# Binder variants against the UPF0102 protein B0I18_103170

The target is B0I18_103170, a UPF0102 protein from Bacteroidota. Its site consists mainly of strands bearing hydrophobic and charged side chains, flanked by loops and helices.

Target sequence: MSKHNELGKNGEILACQFLINKGHTIIATNYRSGHREIDIISLDGAILVFSEIKARSGYQFGFPEEAVHYRKQQHLKEAAMAYLEANDSEQPIRFDVIAILIKAGKAAEIVHFEDAFY

Starting minibinder, 70 residues: MRVDLDESNRPHLAAALREDIAHLEAYRRRHGPDPEVERRLRNARRGLEGDDAAFKIGIADFFIAPPLPD

Backbone model:
Amino acid sequence: MSKHNELGKNGEILACQFLINKGHTIIATNYRSGHREIDIISLDGAILVFSEIKARSGYQFGFPEEAVHYRKQQHLKEAAMAYLEANDSEQPIRFDVIAILIKAGKAAEIVHFEDAFY
Amino acid sequence: MRVDLDESNRPHLAAALREDIAHLEAYRRRHGPDPEVERRLRNARRGLEGDDAAFKIGIADFFIAPPLPD
Repeated sequence: MSKHNELGKNGEILACQFLINKGHTIIATNYRSGHREIDIISLDGAILVFSEIKARSGYQFGFPEEAVHYRKQQHLKEAAMAYLEANDSEQPIRFDVIAILIKAGKAAEIVHFEDAFY
Repeated sequence: MRVDLDESNRPHLAAALREDIAHLEAYRRRHGPDPEVERRLRNARRGLEGDDAAFKIGIADFFIAPPLPD
């Protein structure tokens, strides 16, 4: 199992706990539609929230995965549309980012960006 | 976009912005002026000087802005 997979799992658990503590109801994690993924689907009251988890090791320079960040956002939007169709949902939706700053291999800080995507 | 942060985290987030400034300055030295780099530097610096709106923009840039090309 790669380091990226282990960090992704830990970040997912922390992000879900964070959202539950903020009053969200978790509907699904790691939802897949074809080749597209949604990290977290939750309810914030009447709003259906699709969240991407961004884990950043604070001072990591030169990692190229950030160069594909824009494409992941487009794939998340596509996966969300597939979810809405599959569930005949007419709820208002929102796209969030749960950012986790990692220091010394541990999640140090969580920042929530509500309505993060354009 | 709304940025929710715990104010007790502000010192750690400020440290992250200082590191991002160093990274952005190194990038500018290697590649020359770039409008996106200048925008990010301005917001991070103003945020560290007490501009709360710029601080939140700088934090959003640190976490979710696309990486700069090599």

All structures and binding outcomes here are computed predictions, not measurements. Each round changes the template, meaning the best binder so far.

## Asparagine in place of Ile64

Q: Is the variant with asparagine in place of Ile64 predicted to bind less well than the template?

A: Yes, less well, so the template stays. Ile64, in the binder's third helix, rests against the target's Lys54, Val97 and Phe113 and makes a backbone hydrogen bond to target His69. The variant cannot be placed reliably, perhaps because a polar amide suits this greasy patch poorly.

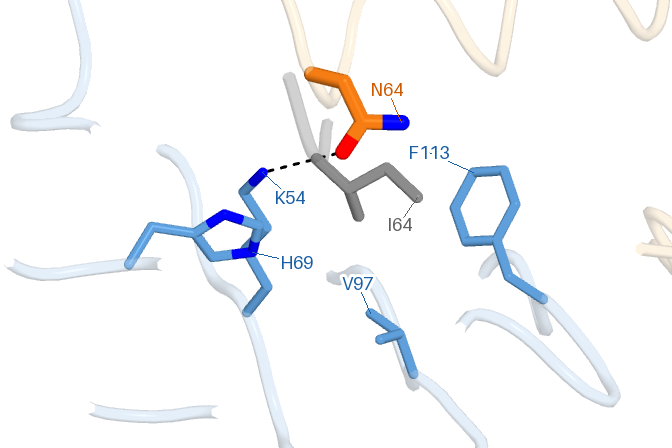
Asparagine (orange) in place of Ile64 (gray), with target Lys54, His69, Val97 and Phe113 (blue). Dashes in these pictures mark polar contacts in a single prediction; some don't hold up in repeat predictions, and the text doesn't count them.

## Leucine in place of Ile64

Q: Is predicted binding gained or reduced with leucine in place of Ile64?

A: Gained, and this becomes the template. Leucine keeps target Val97 and Phe113 but gives up Lys54 and His69. Elsewhere, binder Ala16 and Phe63 reach target Leu101 and Ile100 respectively, while binder Pro67 leaves target Ala67. Leucine's different branching may let the whole binder settle better.

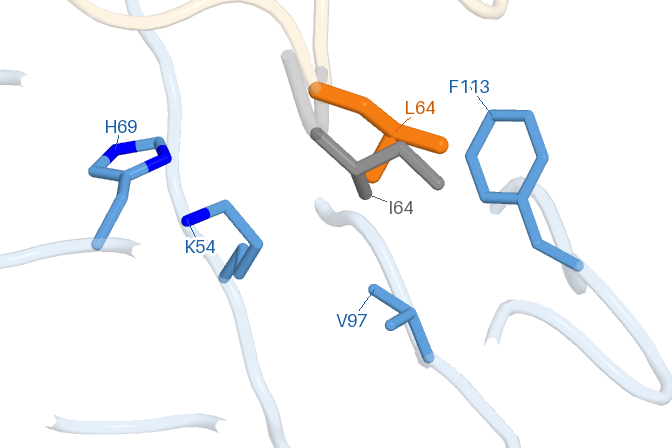
Leucine in place of Ile64, with target Val97 and Phe113.

## Histidine in place of Val3, tyrosine in place of Pro67

Q: Will histidine in place of Val3 and tyrosine in place of Pro67 let the modelled binder engage more strongly?

A: No, less strongly, and both are dropped. In the template, Val3 in the binder's strand touches target Phe113, and Pro67 in its tail touches target Glu65. The variant's placement is uncertain, and either larger side chain could be responsible.

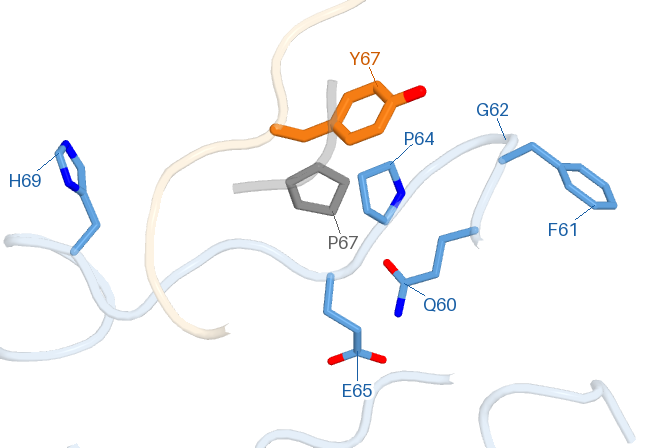
Tyrosine in place of Pro67, with target Phe61, Pro64 and Glu65.

## Leucine in place of Ala60

Q: Does leucine in place of Ala60 disrupt the predicted association?

A: Yes, severely, so alanine stays. This third-helix residue only grazes target Phe113. With leucine, no dependable arrangement emerges, which suggests there is little room for a larger side chain.

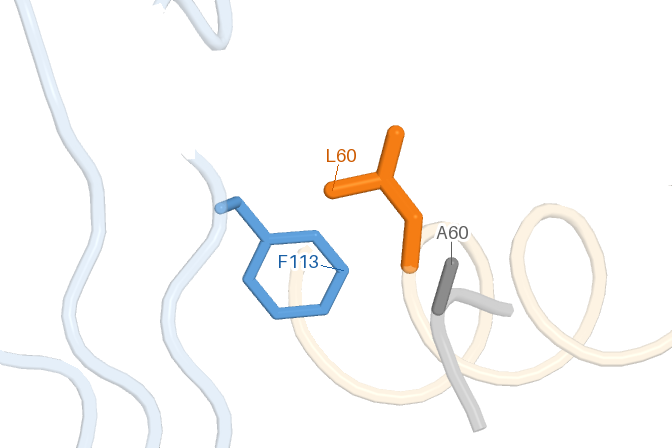
Leucine in place of Ala60, with target Phe113.

## Tyrosine in place of Asn9, aspartate in place of Leu64

Q: With tyrosine in place of Asn9 and aspartate in place of Leu64, is the design expected to bind less well?

A: Yes, far less well, and neither is kept. Asn9, in the first helix, hydrogen-bonds to target Glu109, while Leu64 covers target Val97 and Phe113. The variant has no convincing fit. Burying a charge on that hydrophobic patch is a plausible cause, though the tyrosine may contribute.

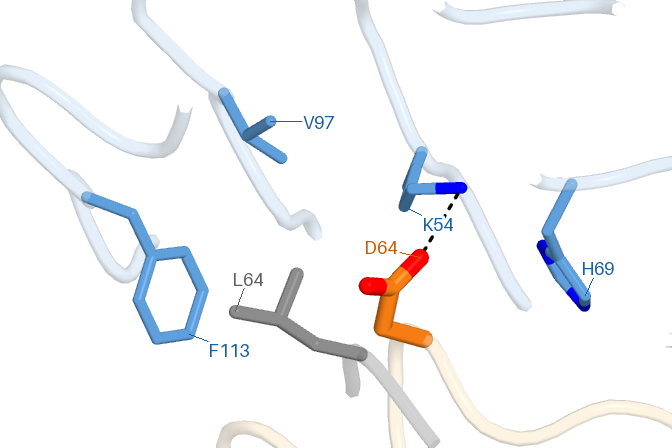
Aspartate in place of Leu64, with target Val97 and Phe113.

## Threonine in place of Asp4

Q: Is computed binding gained or reduced with threonine in place of Asp4?

A: Neither; it is about the same, and aspartate stays. The strand keeps its backbone hydrogen bond with target His112, while a salt bridge to target Lys22 becomes a hydrogen bond. Removing the repulsion from target Glu114 may offset that loss.

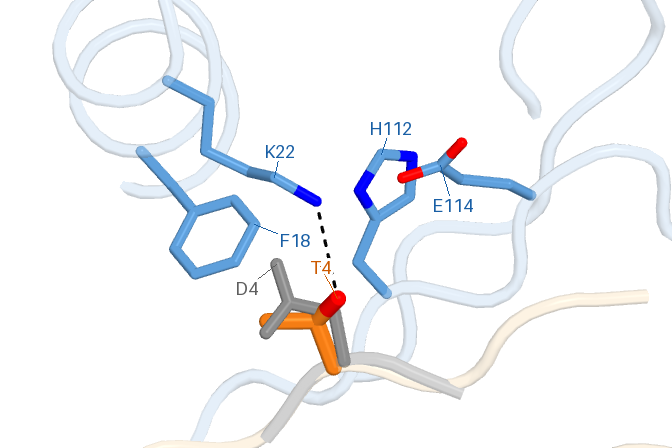
Threonine in place of Asp4, with target Lys22, His112 and Glu114.

## Serine in place of Phe63

Q: Will serine in place of Phe63 strengthen predicted engagement?

A: No, it weakens it greatly, so phenylalanine stays. From the third helix, the ring lies among the target's Arg56, Ala99, Ile100, Leu101, Val111 and Phe113. Small, polar serine probably leaves this space unfilled, and the binder no longer docks reliably.

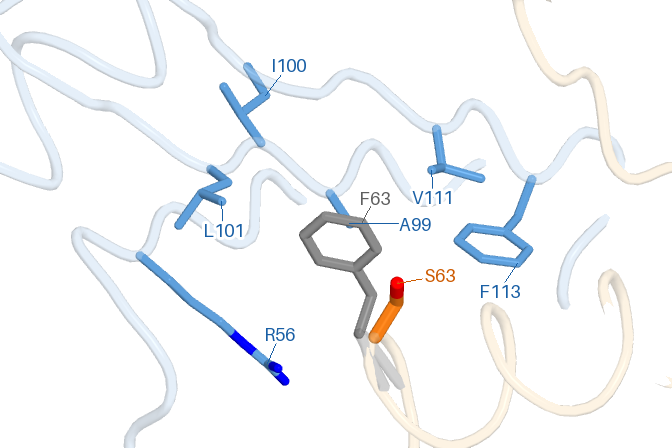
Serine in place of Phe63, with target Arg56, Ala99, Val111 and Phe113.

## Alanine in place of Asn9

Q: Does alanine in place of Asn9 disrupt the modelled association?

A: No, association is greatly promoted, and alanine joins the template. It still touches target Glu109 but lacks asparagine's hydrogen bond, so contacts do not explain the gain. Alanine favors helices much more than asparagine does and may steady the first helix.

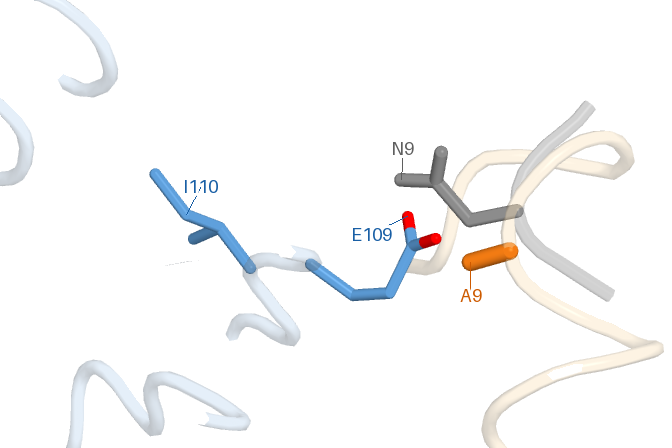
Alanine in place of Asn9, with target Glu109 and Ile110.

## Tyrosine in place of His23

Q: Is the variant with tyrosine in place of His23 predicted to bind less well?

A: No, about as well, and the template is unchanged. His23, in the first helix, has no steady partner in the template. Tyrosine meets target Tyr59, and binder Leu64 reaches target Lys54, but these contacts apparently add little.

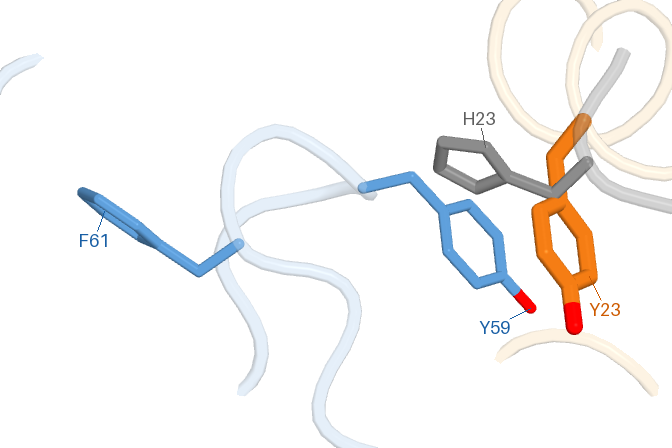
Tyrosine in place of His23, with target Tyr59 and Phe61.

## Aspartate in place of Pro66

Q: Is expected binding gained or reduced with aspartate in place of Pro66?

A: Neither, so proline stays. It makes no lasting target contact, and aspartate merely brushes target His69. This tail position is probably exposed enough to tolerate a charge.

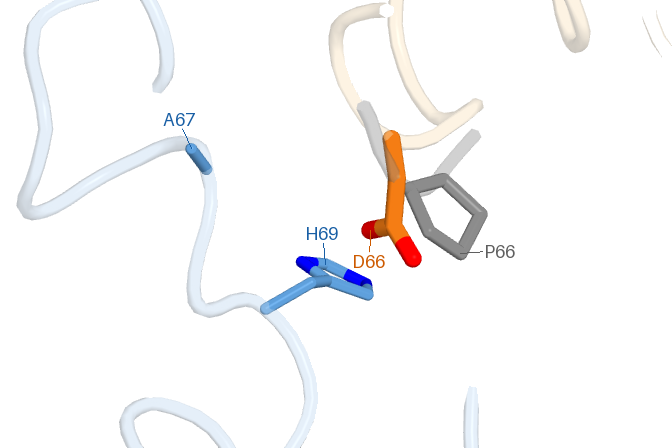
Aspartate in place of Pro66, with target Ala67 and His69.

## Tryptophan in place of Phe62

Q: Will tryptophan in place of Phe62 let the modelled binder engage more strongly?

A: No, far less strongly, and it is dropped. Both rings lie against target Arg56 and Leu101, with a backbone hydrogen bond to the arginine. However, third-helix neighbors Ile59 and Phe63 lose target Val111 and Ile100 respectively, while binder Ala16 and Glu19 gain target Tyr59. The bulkier ring may nudge the helix off the target's strands.

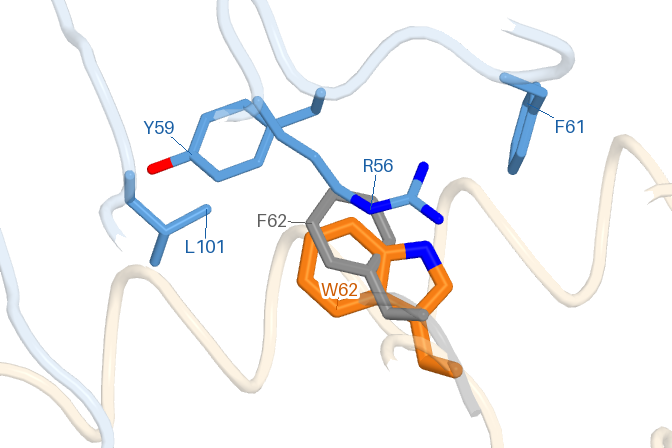
Tryptophan in place of Phe62, with target Arg56, Tyr59 and Leu101.

## Tyrosine in place of Asp4, isoleucine in place of Leu64

Q: Do tyrosine in place of Asp4 and isoleucine in place of Leu64 disrupt the predicted association?

A: Yes, and neither is kept. Tyrosine lies along target His112 and Glu114 but forfeits the Lys22 salt bridge. Isoleucine loses target Phe113, and binder Phe62 loses target Leu101, although binder Ile59, Ala65 and Pro67 gain contacts. Isoleucine already trails leucine in an earlier round, so tyrosine's own effect is unclear.

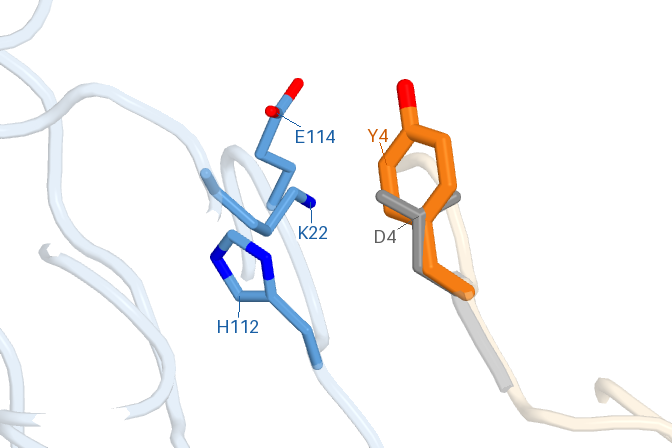
Tyrosine in place of Asp4, with target Lys22, His112 and Glu114.

## Tyrosine in place of Met1, aspartate in place of Ala65

Q: With tyrosine in place of Met1 and aspartate in place of Ala65, is the design expected to bind less well?

A: Yes, far less well, so the template stands. At the binder's tip, tyrosine keeps target Phe113 and Ala116 but loses Asp115. Binder loop position 65 has no steady partner either way. These contacts do not explain so large a drop.

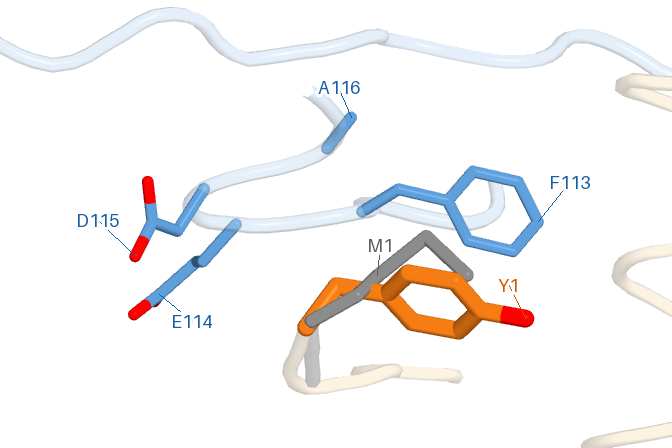
Tyrosine in place of Met1, with target Phe113, Asp115 and Ala116.

## Glutamate in place of His12

Q: Is computed binding gained or reduced with glutamate in place of His12?

A: Neither, and histidine stays. This first-helix position trades a hydrogen bond to target Glu109 for a salt bridge with target Lys103, while still touching Glu109. The exchange seems roughly even.

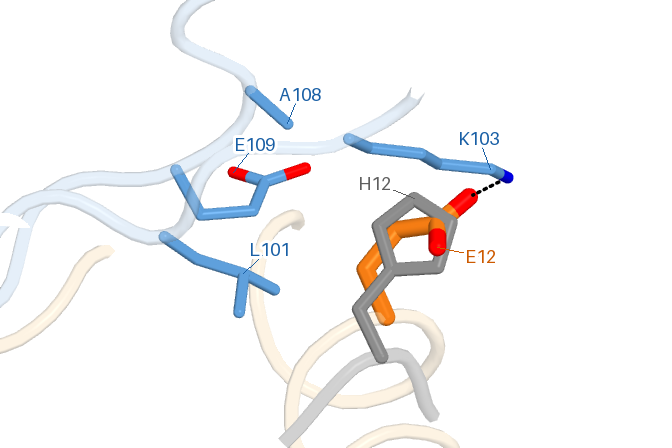
Glutamate in place of His12, with target Lys103 and Glu109.

## Methionine in place of Pro67

Q: Will methionine in place of Pro67 strengthen predicted engagement?

A: No, it is about as strong, so proline stays. The contact moves from target Pro64 to Gln60, and binder Asp70 reaches target Phe61. Such shifting partners suggest a loosely held tail.

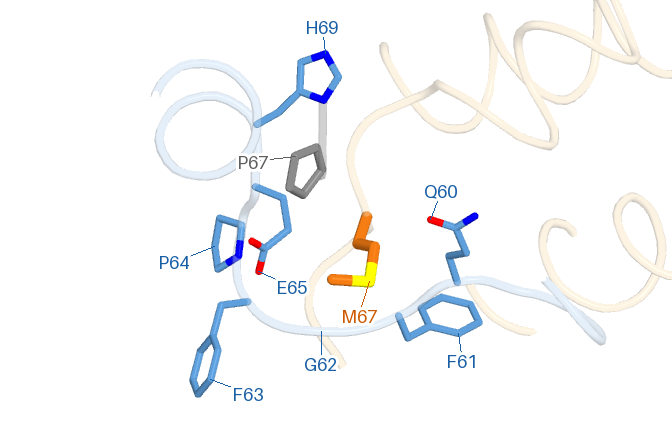
Methionine in place of Pro67, with target Gln60, Phe61 and Pro64.

## Leucine in place of Arg2, tryptophan in place of Phe62

Q: Do leucine in place of Arg2 and tryptophan in place of Phe62 disrupt the modelled association?

A: Yes, severely, and both are dropped. In the template, Arg2 pairs backbone to backbone with target Glu114, and Phe62 rests on target Arg56 and Leu101. The variant has no trustworthy placement. Tryptophan alone causes a large drop, so it could account for this one.

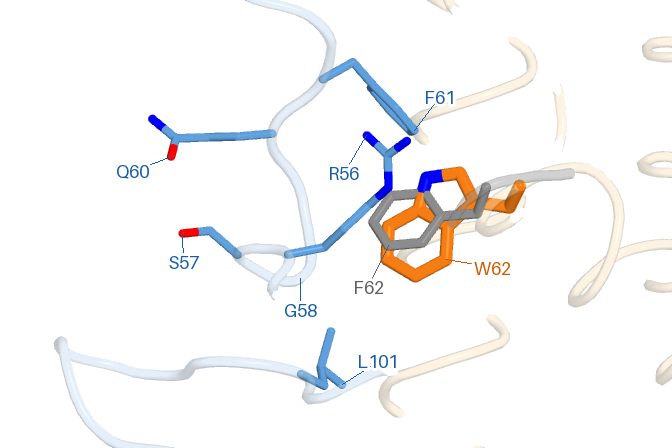
Tryptophan in place of Phe62, with target Arg56, Gly58 and Leu101.

## Serine in place of Asp4, leucine in place of Glu19

Q: Is the variant with serine in place of Asp4 and leucine in place of Glu19 predicted to bind less well?

A: Yes, less well, and the template stays. Serine keeps the backbone pairing with target His112 but reduces the Lys22 salt bridge to a hydrogen bond. In the first helix, Glu19 skims target Gly58, whereas leucine meets target Tyr59; binder His12 also gains a hydrogen bond to target Lys103. Threonine makes the same trade as serine without penalty, so the contacts leave the cause open.

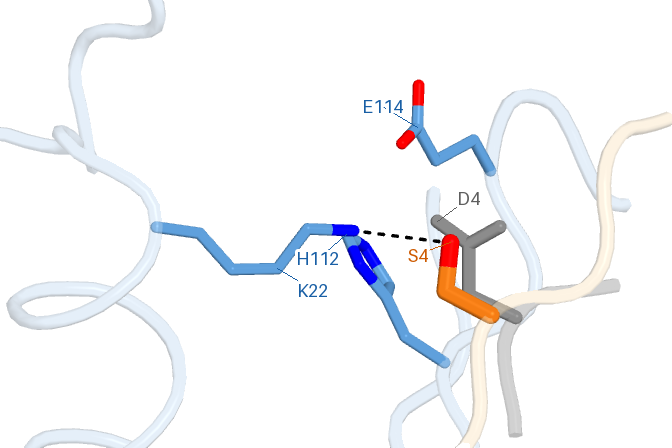
Serine in place of Asp4, with target Lys22, His112 and Glu114.

## Phenylalanine in place of Leu5, glutamate in place of Ala15

Q: Is predicted binding gained or reduced with phenylalanine in place of Leu5 and glutamate in place of Ala15?

A: Gained, and both enter the template. In the loop after the strand, phenylalanine covers target Val111 as leucine does. Glutamate gives an unengaged first-helix position a salt bridge with target Lys103, and binder Ile59 gains target Phe113. The larger ring, the charge pair or both may help.

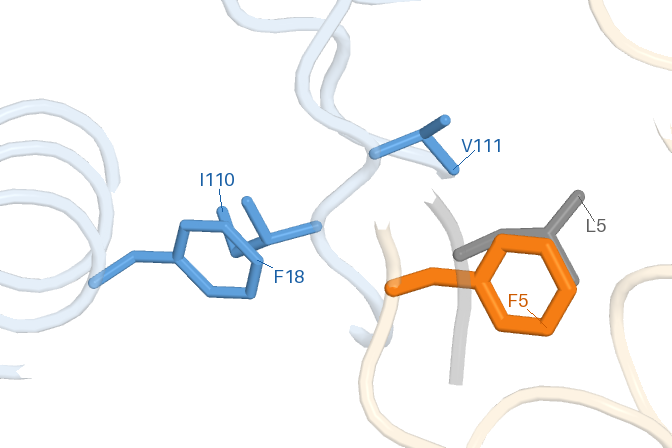
Phenylalanine in place of Leu5, with target Phe18, Ile110 and Val111.

## What this target wants

The best design carries Phe5, Ala9, Glu15 and Leu64 and is predicted to bind far better than the start.

Final sequence: MRVDFDESARPHLAEALREDIAHLEAYRRRHGPDPEVERRLRNARRGLEGDDAAFKIGIADFFLAPPLPD

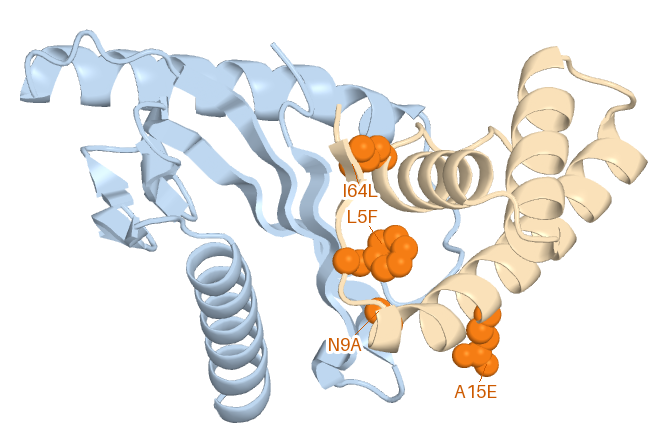
The final complex, with the target pale blue, the binder pale orange and side chains that differ from the start as orange spheres.

The predictions favor a hydrophobic third helix over the target's Val97, Leu101, Val111 and Phe113. On the binder, that means small alanine at 60, phenylalanines at 62 and 63, and leucine at 64. They disfavor extra bulk at 60 or 62 and polar residues at 63 or 64.

Beside this core, the favored binder pairs its strand with target His112 and Glu114, and offers aspartate or threonine at position 4 to target Lys22. Its first helix does much better with alanine than asparagine at 9, while Phe5 and Glu15 are supported only as a pair. Single changes at binder positions 12, 23, 66 and 67 bring new contacts without improving predicted binding.